The target was a DinB-like domain-containing protein from Acidobacteriota, possibly a single domain of a longer chain, and the binder was a nanobody.

Target sequence: MTEYQQHLDSYTEGNDPLAMQEQAPIILMNLIKGAADTELRARPAPGKWSIGEILVHLADDEIATAWRYRQMIEHCGCDLASFDQDQWARLGDYASWNPSEALELFRLLRAANLRMLAKLNSEDWQKYGIHAERGKITVADLARHMAGHDINHIDQVRRILGRAEAAAS

Starting nanobody: QVQLQESGGGLVQPGGSLRLSCAASGSVSSDFVFGWYRQPPGKQREWVATILSAGGAYYADSVKGRFAISRDNAKNTVYLQMNDLKPEDTAVYYCNAFVVFVNSWGQGTQVTVSS

Computed backbone of the complex, before any changes:
């Protein structure tokens, strides 16, 4: 196993983060396939995102991450601009989106990023940026972080769907 | 559950070629991510190649340019074309399938590169 592959395995319990990232849109599509539009748009509590809003957030995070990957590769050692996800949710009017369109946007952005990541050489994976709170993060670190980020939101979507089923029974 | 069966291993001279096959059966779909791993004699299993469900393929540095992974979704089969084989490619080769964060493994096929 290459140094690069060993690095990737350490953060996802031996799983390939690119494989994990590719699976996330598929898992989400299957989770929401039978849900009513009203269920996808309903916020589970005040101040909490609906499933539809989570899907737009995933797409916007993928946009930000696409830029970060390219910045780190082109300008290794660059500062990585932070962003306020709650402000982005307001600016993007996440609540108004069609949830199926949001998921499709996430899927396409993810596919484009994975096409690029799959072609990187070992040197590219070690290129890095400086995150205000996390410090030095490599392209490999960011890819693994996004795989974990997907799991967190998939679990969040499952919890919302499970709560809705309990209330309806 | 998915079951994986490798074939195509054998003895080959340095500079030669082999094509490994991995037949997947059971609950198989086009959404699977497939990979090849190998375990050289006396060493830990190491990653060789991955092919994503959308077709993107990537490789360990030691095999890049010599090996090619591919898939035939109609046959539920994954291939590893191994060219310009070297003695250090001697290993048991394992097929891997990954879906919904679950790994499945084949039994392995022996590849021996020797004069």
């Amino acid at each position: 196993m290459t140094e690069y592959q060993q690095h990737l395995d350490s953060y996802t319990e031996g799983n390939d983060p690119l494989a994990m990232q590719e699976q996330a849109p598929i898992i989400l599509m299957n989770l929401i396939k039978g849900a009513a539009d009203t269920e996808l748009r309903a916020r589970p509590a005040p101040g909490k995102w609906s499933i539809g809003e989570i899907l737009v957030h995933l797409a916007d995070d993928e946009i930000a991450t696409a830029w970060r990957y390219r910045q780190m590769i082109e300008h290794c050692g660059c500062d990585l601009a932070s962003f306020d996800q709650d402000q982005w949710a307001r600016l993007g009017d996440y609540a108004s989106w069609n949830p199926s369109e949001a998921l499709e946007l996430f899927r396409l952005l993810r596919a484009a990023n994975l096409r690029m990541l799959a072609k990187l050489n070992s040197e590219d994976w070690q290129k890095y940026g400086i995150h205000a709170e996390r410090g030095k993060i490599t392209v490999a670190d960011l890819a693994r972080h996004m795989a974990g980020h997907d799991i967190n939101h998939i679990d969040q979507v499952r919890r919302i769907l499970g709560r809705a089923e309990a209330a309806a029974s | 559950q998915v079951q994986l069966q490798e074939s195509g291993g054998g003895l080959v001279q340095p500079g030669g070629s082999l094509r490994l096959s991995c037949a997947a059966s059971g609950s198989v779909s086009s959404d699977f991510v497939f990979g090849w791993y190998r375990q050289p004699p006396g060493k830990q299993r190491e990653w060789v190649a991955t092919i994503l469900s959308a077709g993107g393929a990537y490789y360990a540095d030691s095999v890049k340019g010599r090996f090619a992974i591919s898939r035939d979704n109609a046959k539920n089969t994954v291939y590893l074309q191994m060219n310009d084989l070297k003695p250090e490619d001697t290993a048991v080769y394992y097929c891997n399938a990954f879906v919904v964060f679950v790994n499945s493994w084949g039994q392995g096929t022996q590849v021996t590169v020797s004069s």

The site was mostly helical, comprising the target's stretch from Asn15 to Asn30, a second from Ala111 to Ser122, and Ile151 and Ile154. Nanobody numbering here is sequential rather than by an antibody scheme. All structures and effects on binding were computed, and none was tested experimentally. Each round edited the template, meaning the best design so far.

## Round 1: Thr50Val

The binder's Thr50, in CDR2, only grazed the target's Asp16. With Thr50Val, the predicted grip loosened. No reliable pose emerged, so contacts could not explain why, though the lost hydroxyl may have mattered to the nanobody itself.

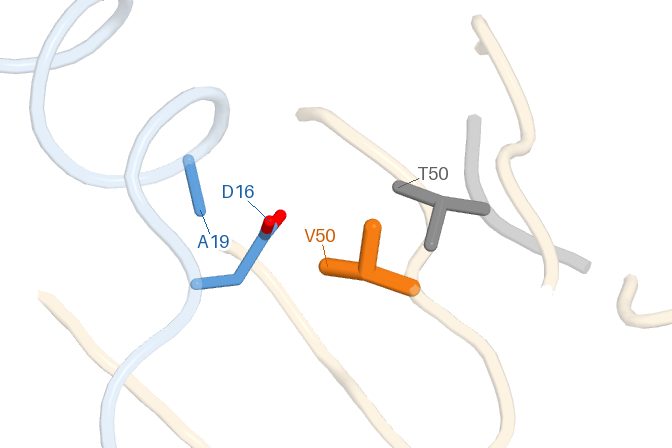
Thr50Val near the target's Asp16 and Ala19, with the old side chain gray, the new one orange and target residues blue. Here and below, any dashes link polar atoms that lie close in one sampled model; a bond that most other predictions lack is treated as absent in the text.

## Round 2: Phe98Leu

Phe98, in the binder's CDR3, lay against the target's Asn15, Ala19, Met20 and Gln23. Phe98Leu was predicted to be detrimental. The variant could not be placed confidently; perhaps leucine was too small to cover the same patch.

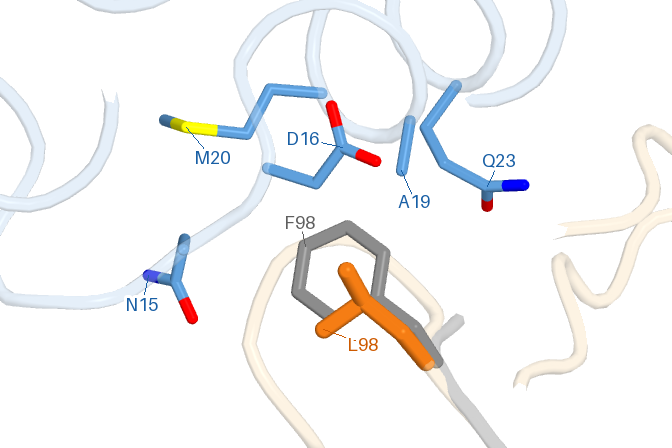
Phe98Leu, laid onto the template's pose, near the target's Asn15, Ala19, Met20 and Gln23.

## Round 3: Val100Leu

The binder's Val100, in CDR3, made a backbone hydrogen bond to the target's Gln23 and rested on Ile27. Val100Leu greatly improved predicted binding and became the template. Its partners were unchanged, so the longer side chain may simply have fitted Ile27 better.

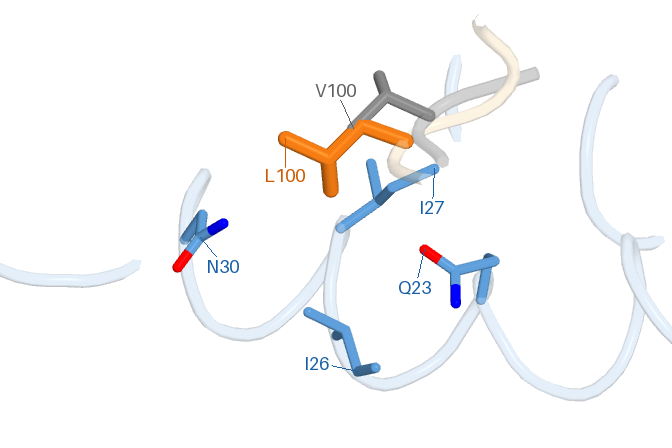
Val100Leu beside the target's Gln23, Ile26, Ile27 and Asn30.

## Round 4: Gly56Phe

Gly56, in the binder's CDR2, scarcely reached the target's Ala118. The Gly56Phe variant was a stronger binder in the model and was carried forward. The ring settled against the target's Leu114 and Arg115, while the binder's Leu52 gained contact with Ala19 and Leu114. Burying more nonpolar surface probably helped.

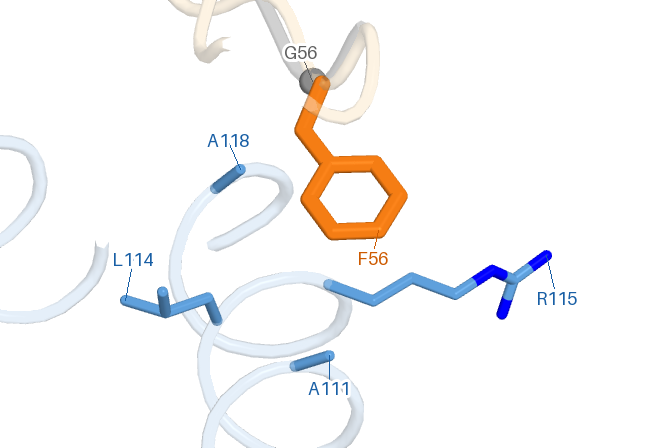
Gly56Phe with the target's Ala111, Leu114, Arg115 and Ala118.

## Round 5: Ser53Glu + Leu100Ile

The binder's Ser53, in CDR2, hydrogen-bonded to the target's Glu22 through backbone and side chain, while Leu100 met Gln23 and Ile27. Ser53Glu + Leu100Ile sharply reduced predicted affinity and gave no dependable pose. Repulsion from Glu22 was plausible, as was a poorer fit for isoleucine, but the edits could not be separated.

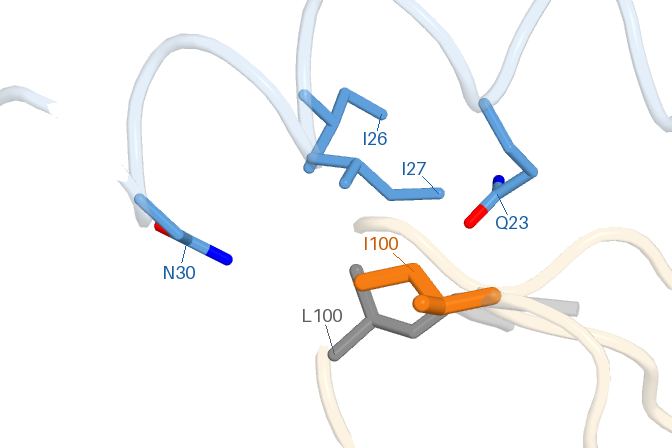
Leu100Ile, laid onto the template's pose, near the target's Gln23 and Ile27.

## Round 6: Val33Phe

Val33, in the binder's CDR1, sat on the target's Ala19. Once Val33Phe was made, the modelled interaction was badly undermined. No convincing pose remained, and I suspect the ring was too bulky for that space.

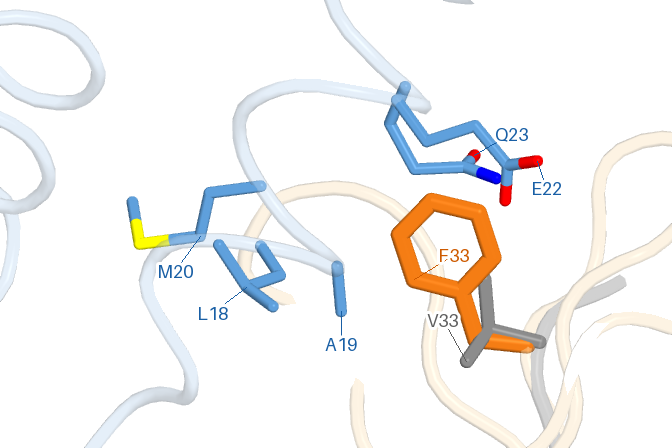
Val33Phe, laid onto the template's pose, near the target's Ala19, Glu22 and Gln23.

## Round 7: Tyr58Lys + Phe101Tyr

The binder's Tyr58, in CDR2, hydrogen-bonded to the target's Asp16 and leaned on Asp16, Leu18 and Ala118. Phe101, in CDR3, touched Met20, Gln23, Ile27, Ile151 and Ile154. With Tyr58Lys + Phe101Tyr, the computed grip slackened. Lys58 formed a salt bridge with Asp16 but lost Ala118, Tyr101 lost Ile154, and the binder's Leu52 left Ala19. The charge pair apparently could not repay the combined loss of packing.

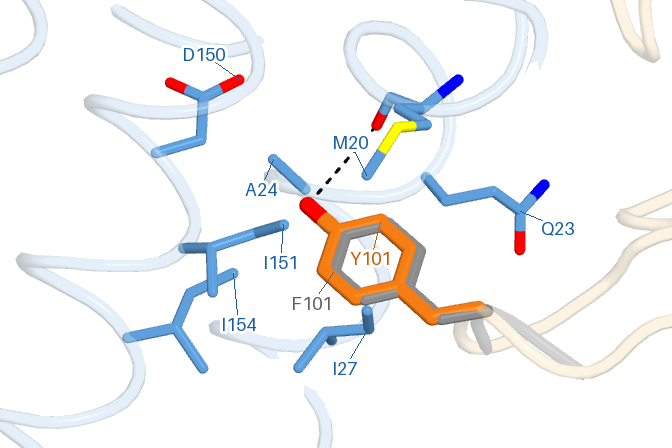
Phe101Tyr among the target's Met20, Gln23, Ile27, Ile151 and Ile154.

## Round 8: Phe101Arg

The binder's Phe101 occupied a largely hydrophobic patch spanning the target's Met20, Ile27, Ile151 and Ile154. Phe101Arg was expected to harm binding. Arginine packed only against Ile151 and came close to the target's Arg158, so lost packing and like-charge repulsion probably both contributed.

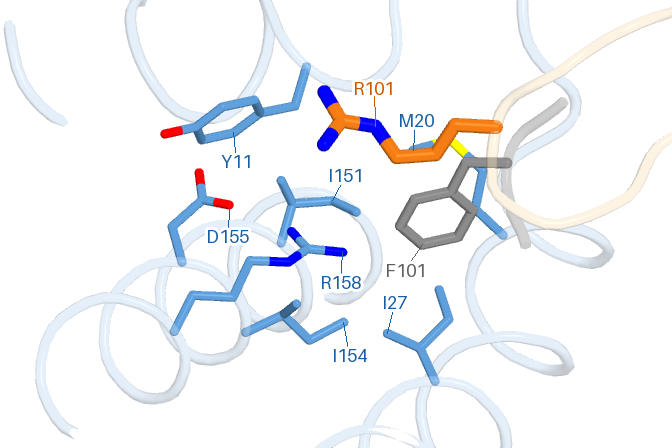
Phe101Arg with the target's Met20, Ile27, Ile151, Ile154 and Arg158.

## Round 9: Val99Leu

Val99, in the binder's CDR3, just brushed the target's Gln23. Val99Leu did essentially nothing to predicted binding, and the template stayed. Leucine was equally peripheral, which may explain the tolerance, although the binder's Phe101 slipped off Ile154.

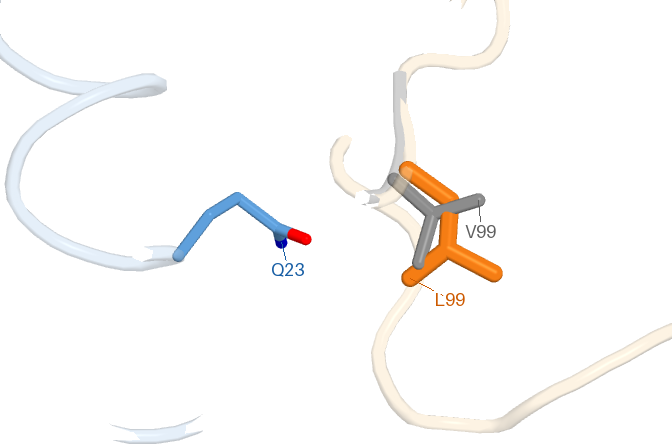
Val99Leu near the target's Gln23.

## Round 10: Tyr58Met + Leu100Tyr

The binder's Tyr58 bridged the target's Asp16, Leu18 and Ala118, and Leu100 engaged Gln23 and Ile27. Against the template, Tyr58Met + Leu100Tyr was a much weaker binder in the model. Tyr100 kept the old contacts, reached Ile26 and hydrogen-bonded to Asn30, whereas Met58 lost Asp16 entirely. That loss may have dominated, but neither edit was tried alone.

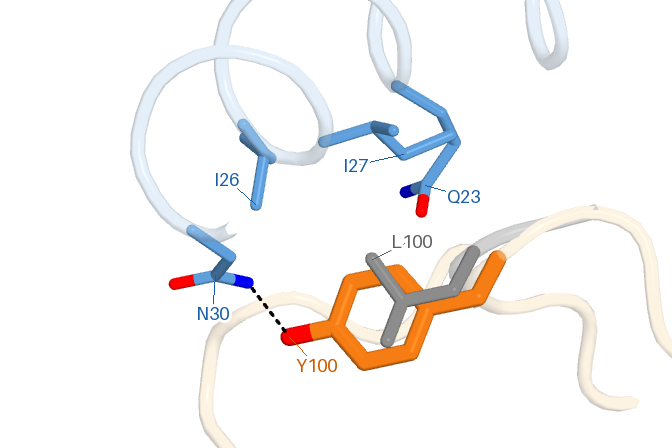
Leu100Tyr with the target's Gln23, Ile26, Ile27 and Asn30.

## Round 11: Val99Ser

The binder's Val99 made only glancing contact with the target's Gln23. Val99Ser caused a large drop in computed affinity and left no trustworthy pose. So slight a contact did not explain this; a larger, less polar residue may have been supporting the shape of CDR3.

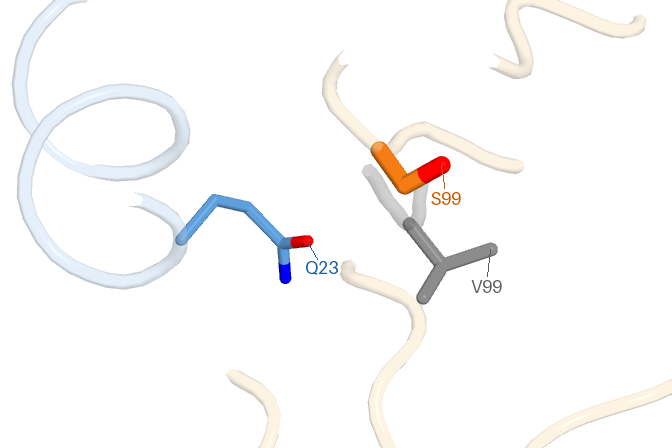
Val99Ser near the target's Gln23.

## Round 12: Leu100Pro

The binder's Leu100 held the target's Gln23 by its backbone and Ile27 by its side chain. After Leu100Pro, the predicted interaction was severely weakened, and the pose was uncertain. Proline lacks an amide hydrogen and restricts the backbone, so it may have disrupted the bond to Gln23.

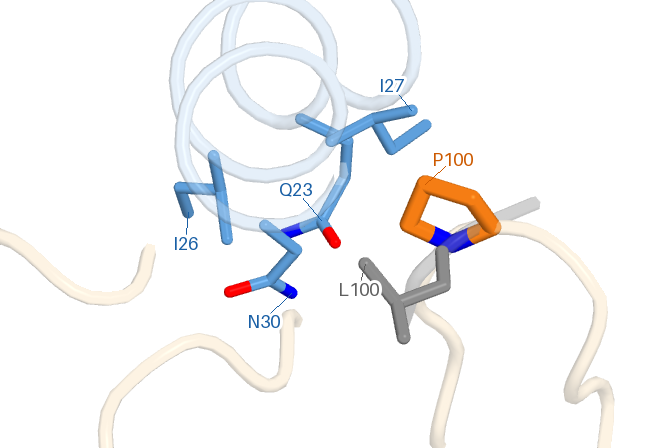
Leu100Pro, laid onto the template's pose, near the target's Gln23 and Ile27.

## Round 13: Leu52Lys

Leu52, in the binder's CDR2, nestled among the target's Ala19, Glu22 and Leu114. With Leu52Lys, the modelled grip loosened greatly, and no pose was convincing. Despite the nearby Glu22, burying a charge between nonpolar neighbours was probably too costly.

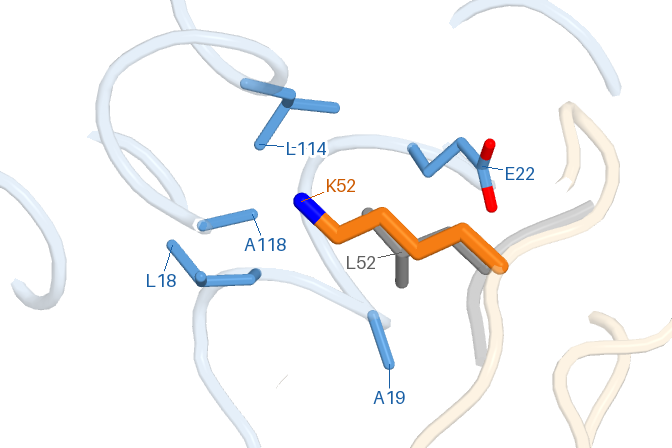
Leu52Lys, laid onto the template's pose, near the target's Ala19, Glu22 and Leu114.

## Round 14: Leu52Gln + Phe98His

The binder's Leu52 and Phe98 both touched the target's Ala19, the former also meeting Glu22 and Leu114, the latter Met20 and Gln23. Leu52Gln + Phe98His was predicted to be highly detrimental. The complex could not be modelled with confidence. Both edits added polarity around Ala19, and either could have been responsible.

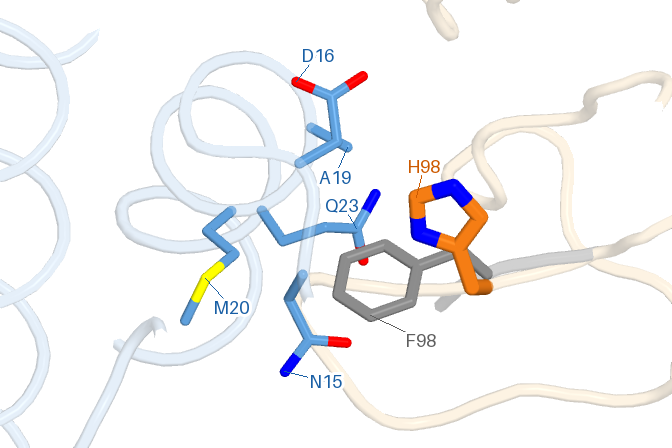
Phe98His, laid onto the template's pose, near the target's Ala19, Met20 and Gln23.

## Round 15: Tyr58Leu

The binder's Tyr58 combined a hydrogen bond to the target's Asp16 with packing on Asp16, Leu18 and Ala118. Tyr58Leu greatly reduced predicted binding. Leucine retained Leu18 and Ala118 but lost Asp16, and the binder's Leu52 lost Leu114. Nonpolar contact alone seemed insufficient here.

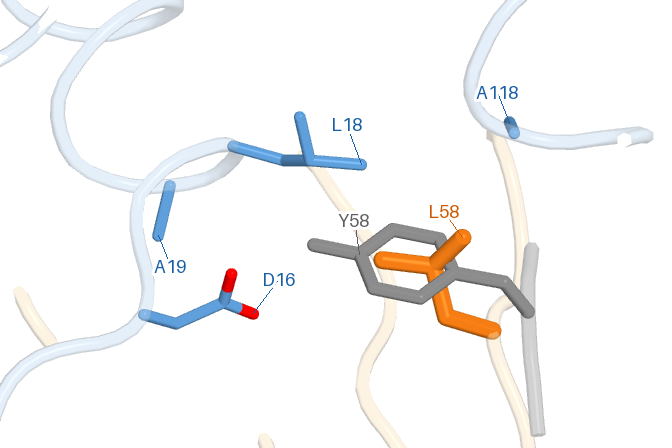
Tyr58Leu with the target's Asp16, Leu18 and Ala118.

## Round 16: Asp31Tyr + Val33Asn

In the binder's CDR1, Asp31 made a backbone hydrogen bond to the target's Gln23 and touched Ile26, while Val33 covered Ala19. Asp31Tyr + Val33Asn was computed to bind far more weakly than the template. Tyr31 kept the same contacts and Asn33 added a hydrogen bond to Ala19's backbone, but the binder's Leu52 lost Leu114. Burying asparagine may have been costly, though the contacts gave no clear answer.

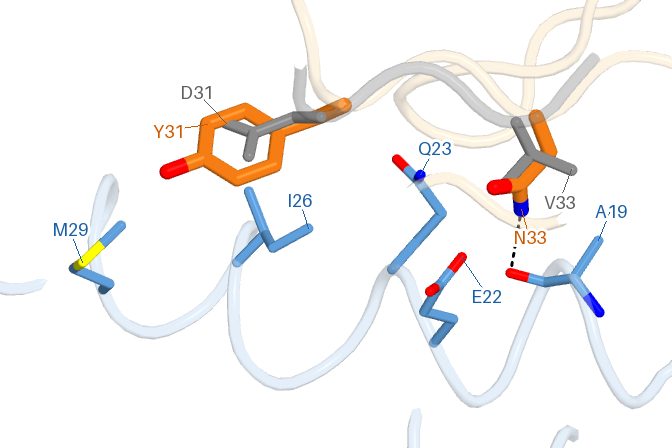
Asp31Tyr + Val33Asn with the target's Ala19, Gln23 and Ile26.

## Round 17: Ser53Ala + Val99Tyr

The binder's Ser53 bonded to the target's Glu22 through hydroxyl and backbone, and Val99 skimmed Gln23. Ser53Ala + Val99Tyr enhanced predicted affinity and became the template. Ala53 kept just the backbone bond, and Tyr99 lightly touched Gln23, Ile26 and Asn30. The hydroxyl thus appeared dispensable, but the contacts did not explain the gain, and neither edit could be credited alone.

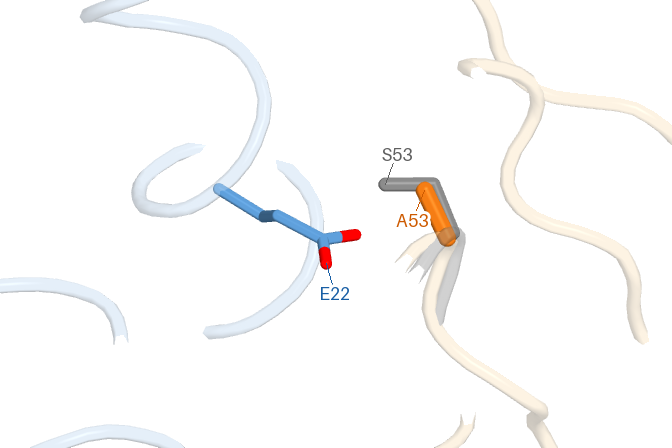
Ser53Ala beside the target's Glu22.

## Round 18: Tyr58Leu

In the new template, the binder's Tyr58 still met the target's Asp16, Leu18 and Ala118. Once Tyr58Leu was made here, the predicted interaction was again greatly undermined. Asp16 was lost and the binder's Leu52 left Leu114, although Phe56 picked up Ala118. The repeat supported a need for tyrosine's reach and polar tip.

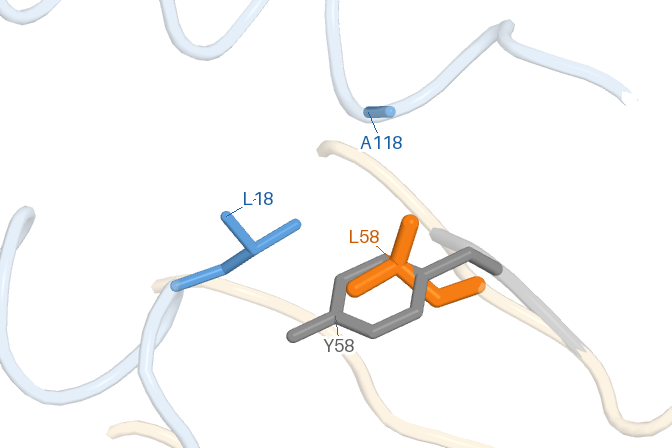
Tyr58Leu near the target's Leu18 and Ala118, with the earlier binder laid onto the new pose.

## The resulting design

The best design came from round 17 and carried Ser53Ala + Gly56Phe + Val99Tyr + Val100Leu. It was predicted to bind far better than the starting nanobody, with a confidently modelled interface.

Final nanobody: QVQLQESGGGLVQPGGSLRLSCAASGSVSSDFVFGWYRQPPGKQREWVATILAAGFAYYADSVKGRFAISRDNAKNTVYLQMNDLKPEDTAVYYCNAFYLFVNSWGQGTQVTVSS

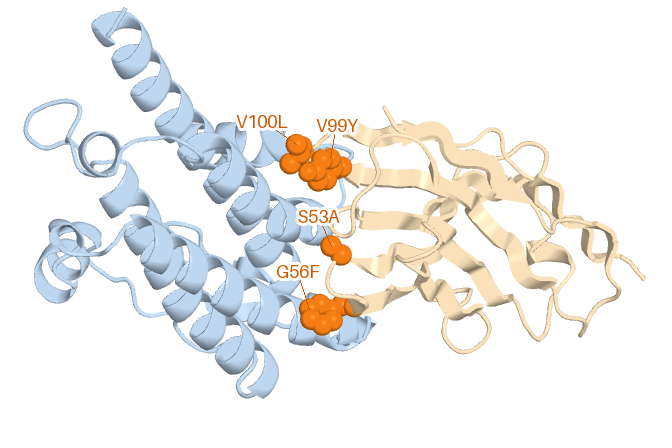
The whole final complex, with the target pale blue, the binder pale orange and side chains that differ from the start as orange spheres.

## What this target wants

The predictions favored hydrophobic coverage from the binder: Leu100 on the target's Ile27, Phe101 across Met20, Ile27, Ile151 and Ile154, and Phe56 on Leu114 and Arg115. Around the target's Ala19, they favored a compact Val33, an aliphatic Leu52 and an aromatic Phe98.

The polar anchors were the binder's Tyr58, bonded to the target's Asp16, and backbone hydrogen bonds from positions 53 and 54 to Glu22 and from 31 and 100 to Gln23. The binder's Asp61 and Asn103 also bonded to the target's Ser122 and Asn15, but were never varied. Binder position 53 accepted alanine or serine, and 99 accepted valine, leucine or, alongside Ala53, tyrosine.

The predictions argued against charge at binder positions 52 and 101, a bulky ring at 33, valine at 50, serine at 99, proline at 100, and replacing Phe98 or Tyr58. An acid facing the target's Glu22 also looked risky, though it was tried only in a pair. New hydrogen bonds or salt bridges did not rescue the modelled binding of variants that gave up established packing.